Reading a nanobody interface through its substitutions

The surface this nanobody covers consists of a short strand, the helices on either side and nearby loops, where nonpolar side chains lie among charged and polar ones. It belongs to a cytokinin riboside 5'-monophosphate phosphoribohydrolase from Rhodospirillales.

Target sequence: MSPVKSLCVFCGASTPKDPRFVEAAARFGRLLAAERIELVYGGGALGLMGTIARACRDNGGRVVGIIPTFLTKLEAKLEDIAETIEVETMHQRKRLMFERSEAFVVLPGGMGTLDETVEMTTWAQLQLHTKPIVLVDYLDYWQPFLALVDHVIATGFARPATRDIYTVVPDVAAVLPALAGLTIDHSPTPMPVAE

Starting nanobody: EVQLVESGGGLVQAGGSLRLFCAASGFTVSTYNMAWLRQAPGKRREWVAYIFSNGATAYADSVRDRFTISRDNAKNTVSLQMNSLKPEDTAIYFCAANPGSGRYMFSKDNYADHWGQGTQVTVSS

The predicted pose of the binder on its target:
Amino acid sequence: MSPVKSLCVFCGASTPKDPRFVEAAARFGRLLAAERIELVYGGGALGLMGTIARACRDNGGRVVGIIPTFLTKLEAKLEDIAETIEVETMHQRKRLMFERSEAFVVLPGGMGTLDETVEMTTWAQLQLHTKPIVLVDYLDYWQPFLALVDHVIATGFARPATRDIYTVVPDVAAVLPALAGLTIDHSPTPMPVAE
Amino acid sequence: EVQLVESGGGLVQAGGSLRLFCAASGFTVSTYNMAWLRQAPGKRREWVAYIFSNGATAYADSVRDRFTISRDNAKNTVSLQMNSLKPEDTAIYFCAANPGSGRYMFSKDNYADHWGQGTQVTVSS
């Protein structure tokens, strides 16, 4: 029924002035709960991160937060969720977020969200994973990023197929329908790392 | 040449219904992601409904449960059934298309490969 059992969400830890961003994050959290999809996220209580996690939890959904110990105060670790995994490093955080999820959804966010998005993009470009990356271009938030990706391709630093790494949708309501059209590997896959 | 031609717009009273059609030529609608968008006077163009090449659909919250997007592969058309119309639904409605094999989905003005010219829907009280 649902196209995935678990999703990792990358999104901002800040609250933008336009309330529509918070409203969209809350709508997505409720949607994940209603569809019985496990939310895997960064474990913080602030901004869009906290908004989506509380919306999912408060509507009966399962939430897994993965947070480095040194960020528990700064990001205000969210309490009373199904599972909190404290790790030592940002690398361990990203590794577990990847391993616990069948797909990635990118909501509006700041530099941390960009870091996570570009890392997953690079791994897909190198064919180190095949998990879908859905970019939610809500209110055209990601248009400058997509223009940068187009520029990289046009200049010759990436192949045209790089743009096919993303599935781009205009709002959270289109995420699950878009995923239903994709092939998703449900087997557990370790994070691809050079050792 | 890809062409999209909308029809079925018009004047309708609040609470009424209207059905829009988008006739496609130059491609098969079932192999494309198809969308309806609308632009009200003084407002930015906004998405209304998607139908993906695999048949999945998505709706903007403002029209969910009132509008239905569907396609007719035999006629190579996409339609939008609009029920319980409100004055706020008054807009020019556009049909848009992107290939189903691409990952480029509709977002505001920049990611539809093909657009129709639009059809006016006016909802009066």
């Amino acid at each position: 029924m649902s196209p995935v059992k678990s999703l990792c969400v990358f999104c901002g830890a800040s609250t933008p002035k336009d309330p529509r961003f918070v409203e969209a994050a809350a709508r997505f959290g409720r949607l994940l709960a209603a569809e019985r999809i496990e939310l895997v996220y960064g474990g913080g209580a602030l901004g869009l991160m906290g908004t989506i996690a509380r919306a999912c939890r408060d509507n009966g959904g399962r939430v897994v937060g993965i947070i480095p110990t040194f960020l528990t105060k700064l990001e205000a670790k969210l309490e009373d969720i199904a599972e909190t995994i404290e790790v030592e490093t940002m690398h361990q955080r990203k590794r577990l977020m990847f391993e616990r999820s069948e797909a990635f959804v990118v909501l509006p966010g700041g530099m941390g969200t960009l870091d996570e998005t570009v890392e997953m993009t690079t791994w897909a470009q190198l064919q180190l994973h095949t998990k879908p990356i859905v970019l939610v271009d809500y209110l055209d938030y990601w248009q400058p990023f997509l223009a940068l990706v187009d520029h990289v391709i046009a200049t010759g630093f990436a192949r045209p197929a790089t743009r096919d790494i993303y599935t781009v949708v205009p709002d959270v309501a289109a995420v699950l329908p878009a995923l239903a059209g994709l092939t998703i590997d449900h087997s557990p896959t370790p994070m691809p790392v050079a050792e | 040449e890809v062409q999209l031609v909308e029809s079925g717009g018009g004047l309708v009273q609040a609470g009424g219904s209207l059905r829009l059609f988008c006739a496609a030529s130059g491609f098969t609608v079932s192999t494309y992601n198809m969308a309806w968008l609308r632009q009200a006077p003084g407002k930015r163009r906004e998405w209304v409904a998607y139908i993906f090449s695999n048949g999945a659909t998505a709706y903007a919250d403002s029209v969910r449960d009132r509008f239905t997007i569907s396609r007719d592969n035999a006629k190579n058309t996409v339609s939008l059934q609009m029920n319980s119309l409100k004055p706020e639904d008054t807009a020019i409605y556009f049909c848009a298309a992107n290939p189903g094999s691409g990952r480029y989905m509709f977002s505001k003005d920049n990611y539809a490969d093909h657009w129709g010219q639009g059809t006016q829907v006016t909802v009066s009280s």

Every structure and binding effect here comes from computation, not experiment. Numbering is sequential along each chain and follows no antibody scheme. All substitutions are in the binder, within its recognition loops CDR2 and CDR3. Each mutant is compared with the baseline, the best design so far, and its substitutions are dropped unless stated otherwise.

1. Tyr50 in CDR2 rests against target Pro170 and Ala174. Does p.Tyr50Lys make the binder less effective? Prediction: yes, much less effective. The mutant cannot be placed reliably on the target. Putting a flexible, charged chain in place of a ring may suit this nonpolar patch poorly.

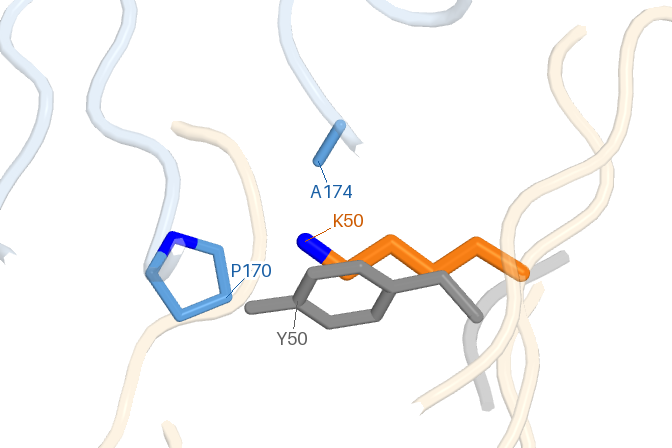
The p.Tyr50Lys site, with the old side chain gray, the new one orange, and target Pro170 and Ala174 blue. In every panel, a dashed line is a polar contact in that particular model; the text counts only contacts that most of the models share.

2. Ser107 in CDR3 hydrogen-bonds to target Asp137 and Gln143. Is p.Ser107Phe worth pursuing for binding? Prediction: no, it binds worse. No dependable binding arrangement emerges. Phenylalanine lacks the serine hydroxyl and is probably too bulky for these polar surroundings.

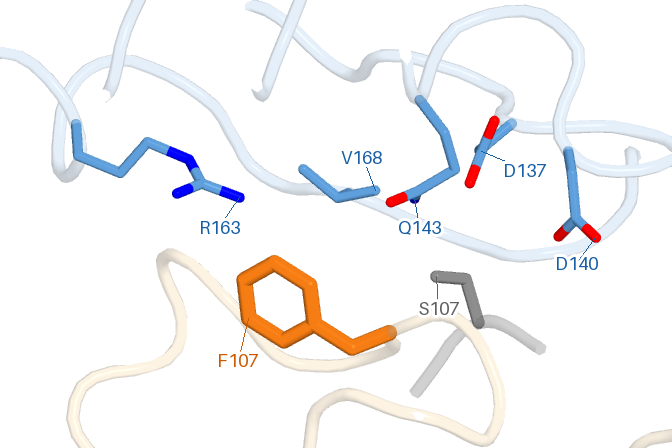
The p.Ser107Phe site with target Asp137, Asp140 and Gln143.

3. In CDR3, Arg103 lies against target Asp164 and Tyr166 and shares a backbone hydrogen bond with Val168, while binder Asn110 has no lasting contact. How does p.Arg103Glu with p.Asn110Tyr compare with the baseline in affinity? Prediction: it falls far short. Its placement is uncertain. A negative charge near Asp164 could be repelled, but the two substitutions cannot be judged separately.

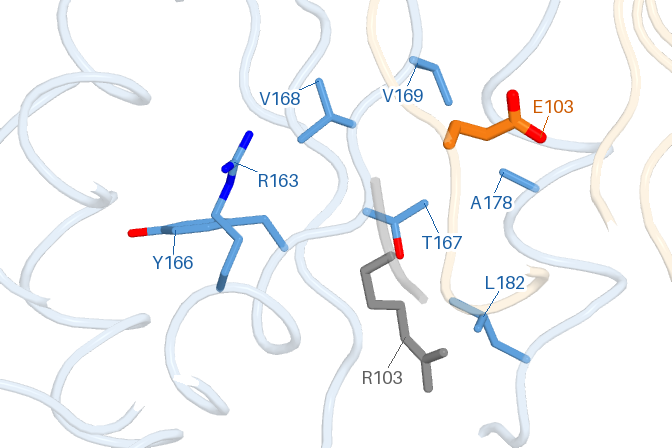
The p.Arg103Glu site, overlaid on the baseline's pose, with target Arg163, Tyr166, Thr167 and Val168.

4. Ala56 in CDR2 touches target Pro177, while Asn110 in CDR3 has no regular partner. Is it true that p.Ala56Arg with p.Asn110Ala leaves binding unaffected? Prediction: yes, essentially unaffected, so the baseline stays. Arg56 reaches target Ala180 as well as Pro177, and Ala110 remains unengaged. An added contact need not bring a net gain.

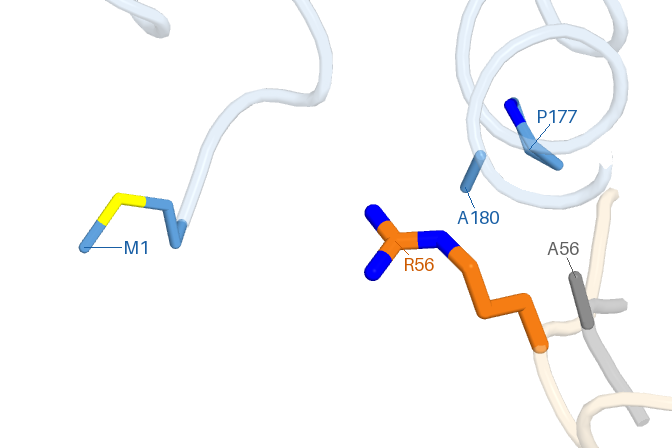
The p.Ala56Arg site with target Met1, Pro177 and Ala180.

5. Binder Arg103, which meets target Asp164, Tyr166 and the Val168 backbone, now changes alone. Where does p.Arg103Ile land relative to the baseline? Prediction: below it. The model settles on no clear orientation. A short, branched hydrocarbon presumably lacks the reach and polar tip that arginine brings to this site.

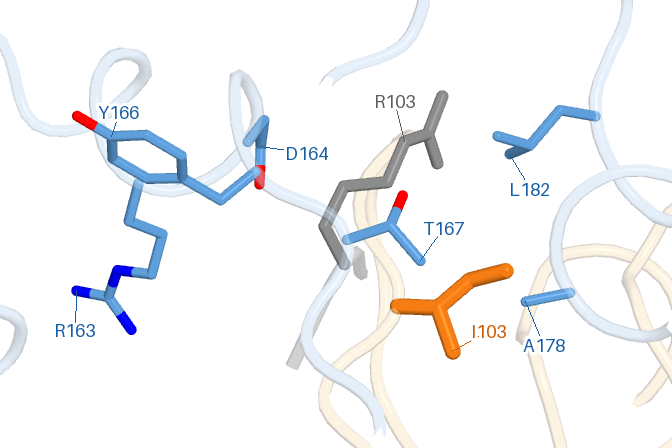
The p.Arg103Ile site with target Asp164, Tyr166 and Thr167.

6. The ring of binder Tyr50 sits on target Pro170 and Ala174. Does p.Tyr50His weaken the binder? Prediction: no, it is about equally effective, and tyrosine stays. His50 makes no persistent target contact, so the tyrosine's packing seems dispensable. Lysine's earlier penalty may instead reflect its charge or its lack of a ring.

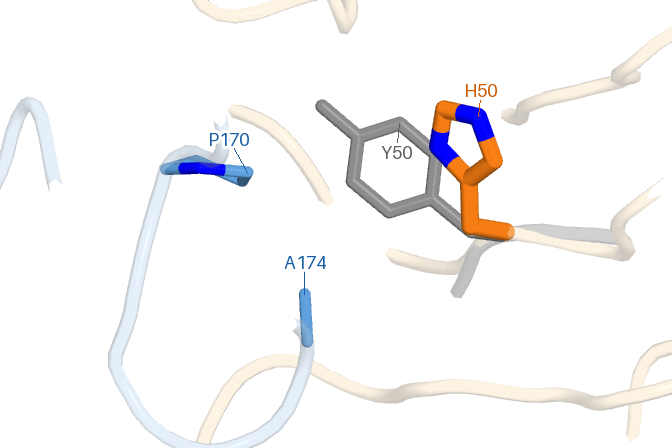
The p.Tyr50His site with target Pro170 and Ala174.

7. Phe106 in CDR3 only grazes target Pro170. Is p.Phe106Val worth pursuing? Prediction: yes, it binds far better and becomes the baseline. Val106 has no stable target contact, but its neighbours gain some: Arg103 meets target Leu182, Tyr104 hydrogen-bonds to Arg163, and Met105 reaches Pro170. Other contacts lapse, including the bond from binder Ser107 to Gln143. The smaller side chain may let the loop settle more favorably.

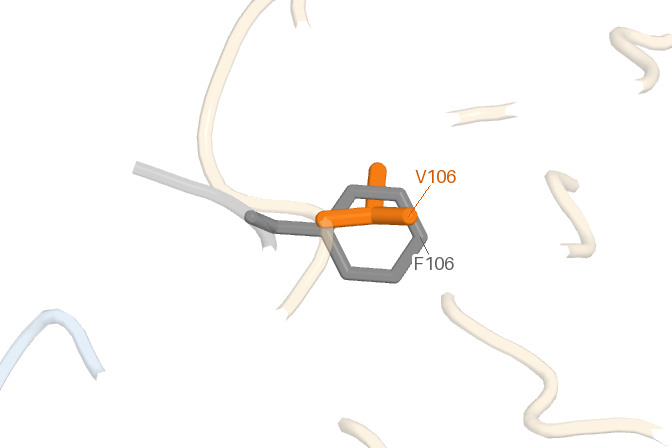
The p.Phe106Val site, with no target residue near enough to draw.

8. Tyr104 in CDR3 nestles against target Leu146, Arg163 and Val168, hydrogen-bonding to both the backbone and side chain of Arg163. How does p.Tyr104Asn compare with the baseline in affinity? Prediction: it falls far short. Asn104 merely brushes target Tyr166, Thr167 and Val168, while binder Arg103 loses its bonds to Thr167 and Val168 and its contact with Leu182. The large ring likely braces this stretch of loop.

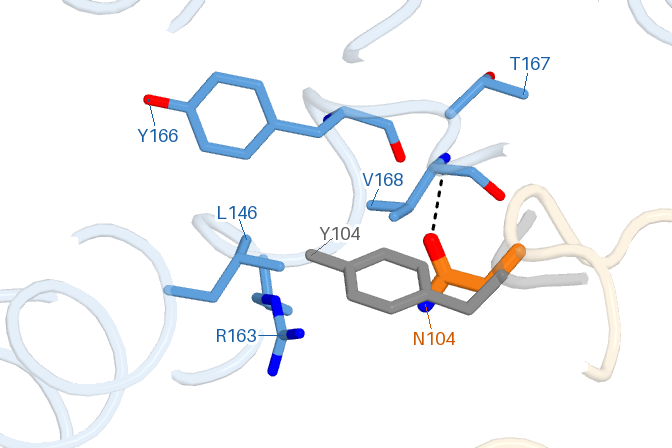
The p.Tyr104Asn site with target Leu146, Arg163 and Val168.

9. Binder Arg103 hydrogen-bonds to target Asp164, Thr167 and Val168 and touches Leu182. Its CDR3 companion Lys108 forms a salt bridge with target Asp140. Would p.Arg103Leu with p.Lys108Thr leave binding unaffected? Prediction: no, binding drops sharply. No trustworthy complex emerges. Both substitutions remove a positive group near an acidic target residue, so either could contribute.

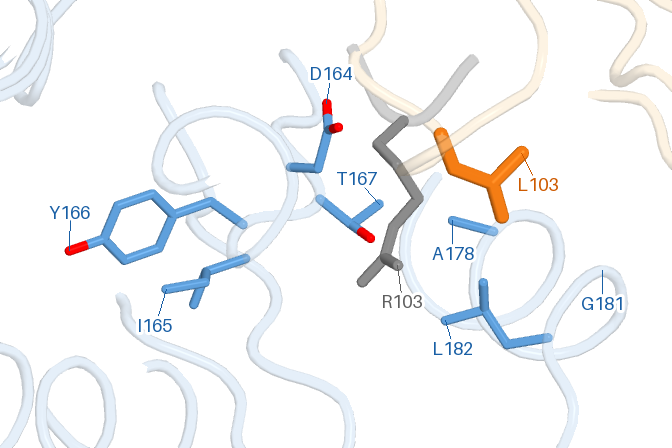
The p.Arg103Leu site with target Asp164, Thr167 and Leu182.

10. Asn54 in CDR2 hydrogen-bonds to the backbone of target Ala180. Met105 in CDR3 pairs its backbone with target Val168 and lies across Val169, Pro170 and Ala174. Where does p.Asn54Lys with p.Met105Ile land relative to the baseline? Prediction: far below it. Lys54 touches target Gly181. Ile105 keeps the backbone bond but packs against Thr167 instead, and binder Arg103 and Tyr104 lose some hydrogen bonding. Losing methionine's reach is a plausible cause, though this pair cannot establish it.

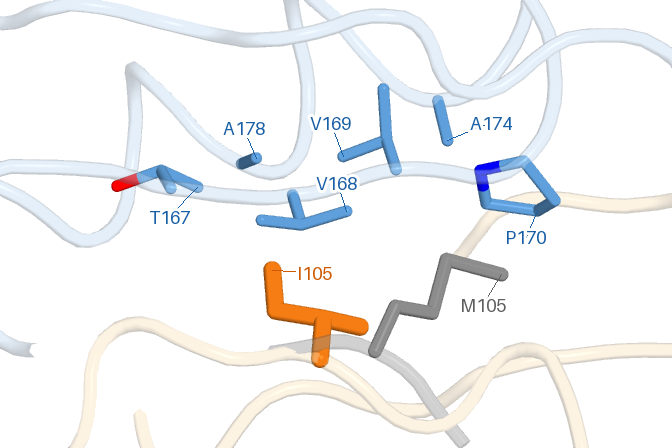
The p.Met105Ile site with target Thr167, Val169, Pro170 and Ala174.

11. Phe52 in CDR2 presses on Pro177 and Ala178 in a target helix. Does p.Phe52Ile make the binder less effective? Prediction: yes, by a wide margin. Ile52 only skims Pro177. Hydrophobicity alone seems insufficient, probably because a broad ring covers more of this helix face.

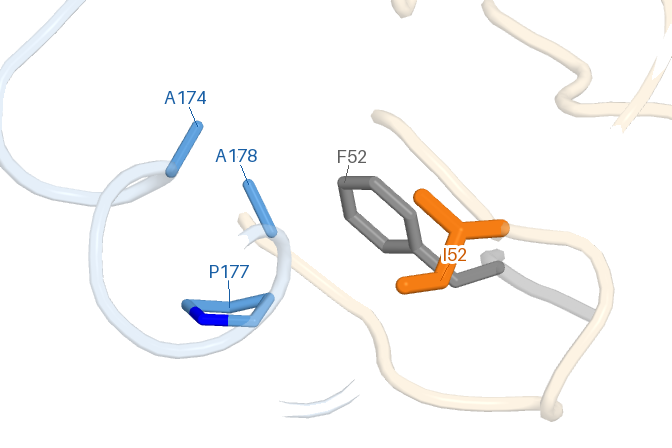
The p.Phe52Ile site with target Ala174, Pro177 and Ala178.

12. In CDR2, Asn54 bonds to the target's Ala180 backbone and Ala56 touches Pro177. Is p.Asn54Lys with p.Ala56Val worth pursuing? Prediction: yes, it binds better, and both substitutions join the baseline. Lys54 rests on target Gly181, while Val56 covers Pro177 and Ala180. Fuller packing at the helix end may explain the gain, which belongs to the pair. Since lysine is acceptable here, suspicion in mutant 10 leans toward Ile105.

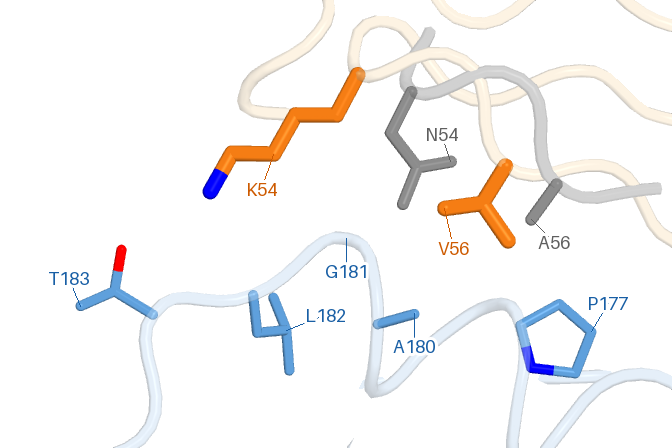
The p.Asn54Lys and p.Ala56Val sites with target Pro177, Ala180 and Gly181.

13. Gly102 in CDR3 makes no sustained target contact. How does p.Gly102Asn compare with the baseline in affinity? Prediction: it outperforms the baseline and replaces it. Asn102 hydrogen-bonds to target Arg163, while binder Arg103 gains a bond to the Asp164 backbone and packing against Tyr166 and Thr167. The amide supplies a polar partner, and replacing glycine may also steady the loop.

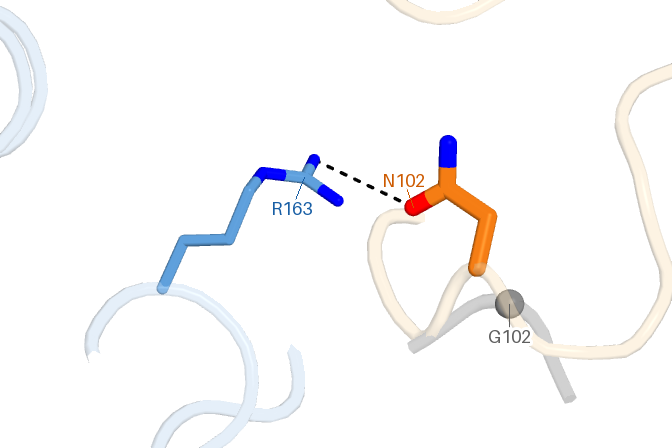
The p.Gly102Asn site with target Arg163.

14. Binder Phe52 covers target Pro177 and Ala178, while Met105 bonds to the Val168 backbone and spans Val169, Pro170 and Ala174. Would p.Phe52Val with p.Met105Leu leave binding unaffected? Prediction: no, binding falls steeply. Val52 has no consistent target contact, and Leu105 retains methionine's partners except Ala174. Given mutant 11, the missing ring is a likely contributor, but leucine's share is unknown.

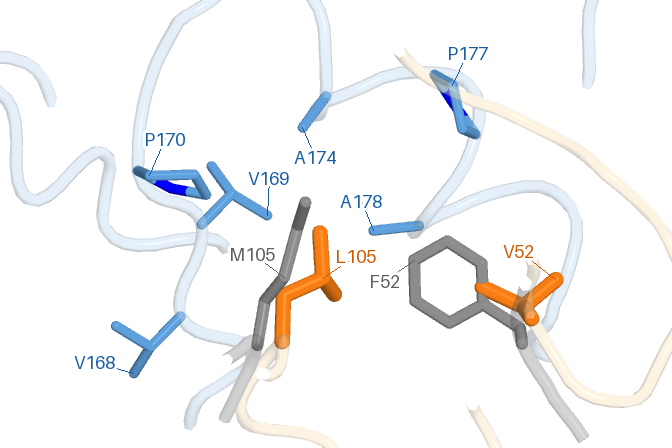
The p.Met105Leu and p.Phe52Val sites with target Val169, Pro170, Ala174, Pro177 and Ala178.

15. Tyr59 in CDR2 lightly touches target Ala173. Binder Arg103 hydrogen-bonds to target Asp164, Thr167 and Val168 and lies along Tyr166, Thr167 and Leu182. Where does p.Tyr59Trp with p.Arg103Phe land relative to the baseline? Prediction: far below it. Trp59 remains marginal. Phe103 keeps the Val168 backbone bond and some packing, but loses the other bonds and the Tyr166 contact. That loss probably matters, although tryptophan is not tested alone.

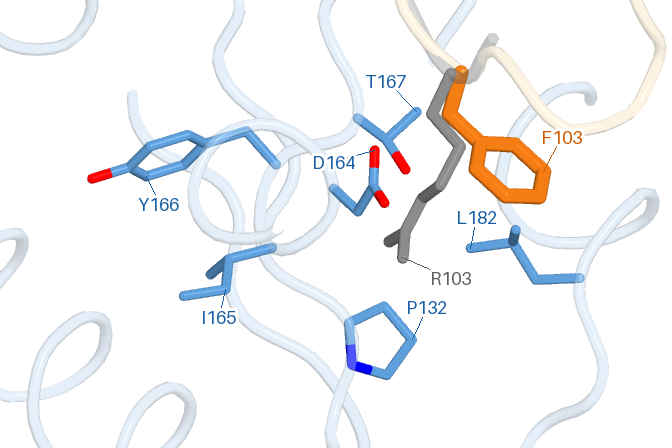
The p.Arg103Phe site with target Asp164, Tyr166, Thr167 and Leu182.

16. Binder Phe52 lies over target Pro177 and Ala178. Does p.Phe52Leu render the binder less effective? Prediction: yes, far less effective. Leu52 scarcely reaches either residue, and binder Met105 loses target Ala174, although Tyr50 picks it up. As with isoleucine and valine, a smaller aliphatic chain appears unable to replace the ring.

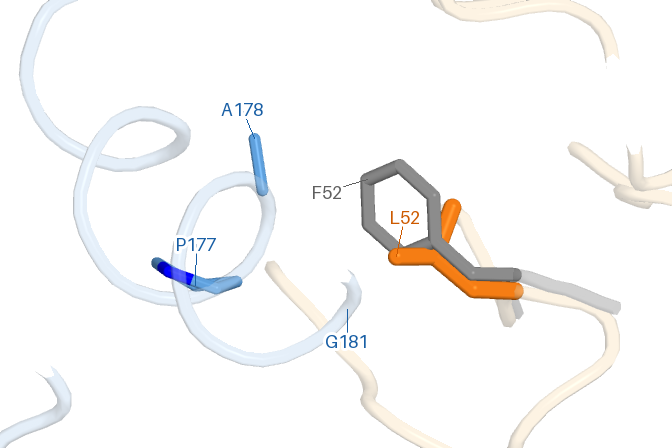
The p.Phe52Leu site with target Pro177, Ala178 and Gly181.

The best design overall is mutant 13, carrying p.Asn54Lys, p.Ala56Val, p.Gly102Asn and p.Phe106Val. Its interface is modelled with confidence, and it is predicted to bind far better than the start.

Final sequence: EVQLVESGGGLVQAGGSLRLFCAASGFTVSTYNMAWLRQAPGKRREWVAYIFSKGVTAYADSVRDRFTISRDNAKNTVSLQMNSLKPEDTAIYFCAANPGSNRYMVSKDNYADHWGQGTQVTVSS

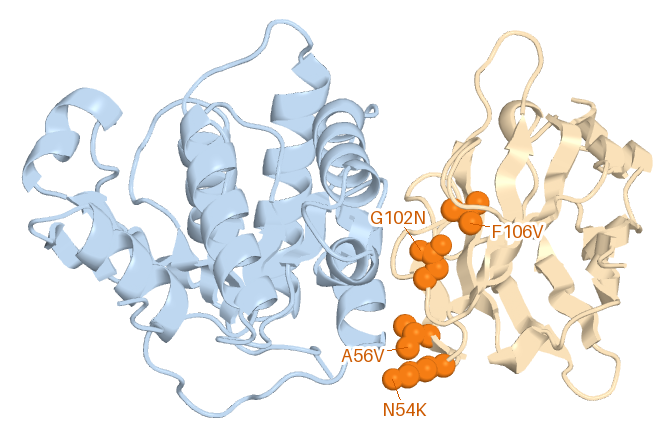
The final complex, with the target pale blue, the binder pale orange and side chains that differ from the start as orange spheres.

What does this target want from a binder? The predictions favor a CDR3 that pairs with the target strand at Val168 through the backbones of binder positions 103 and 105. Position 103 prefers arginine's long chain and hydrogen-bonding tip, and 104 prefers tyrosine's ring against target Leu146 and Arg163. Methionine is the safest choice at 105, though its alternatives appear only in double mutants. Flanking these, a polar amide at 102 is favored over glycine, and compact valine at 106 over phenylalanine.

In CDR2, the predictions favor an aromatic ring at 52 over target Pro177 and Ala178, with Lys54 and Val56 together covering the helix end. The final model also holds salt bridges from binder Arg44 and Lys108 to target Asp140, and from binder Asp61 to target Arg27, none tested in isolation. The predictions argue against smaller aliphatic chains at 52, lysine at 50, nonpolar or acidic residues at 103, asparagine at 104 and phenylalanine at 107.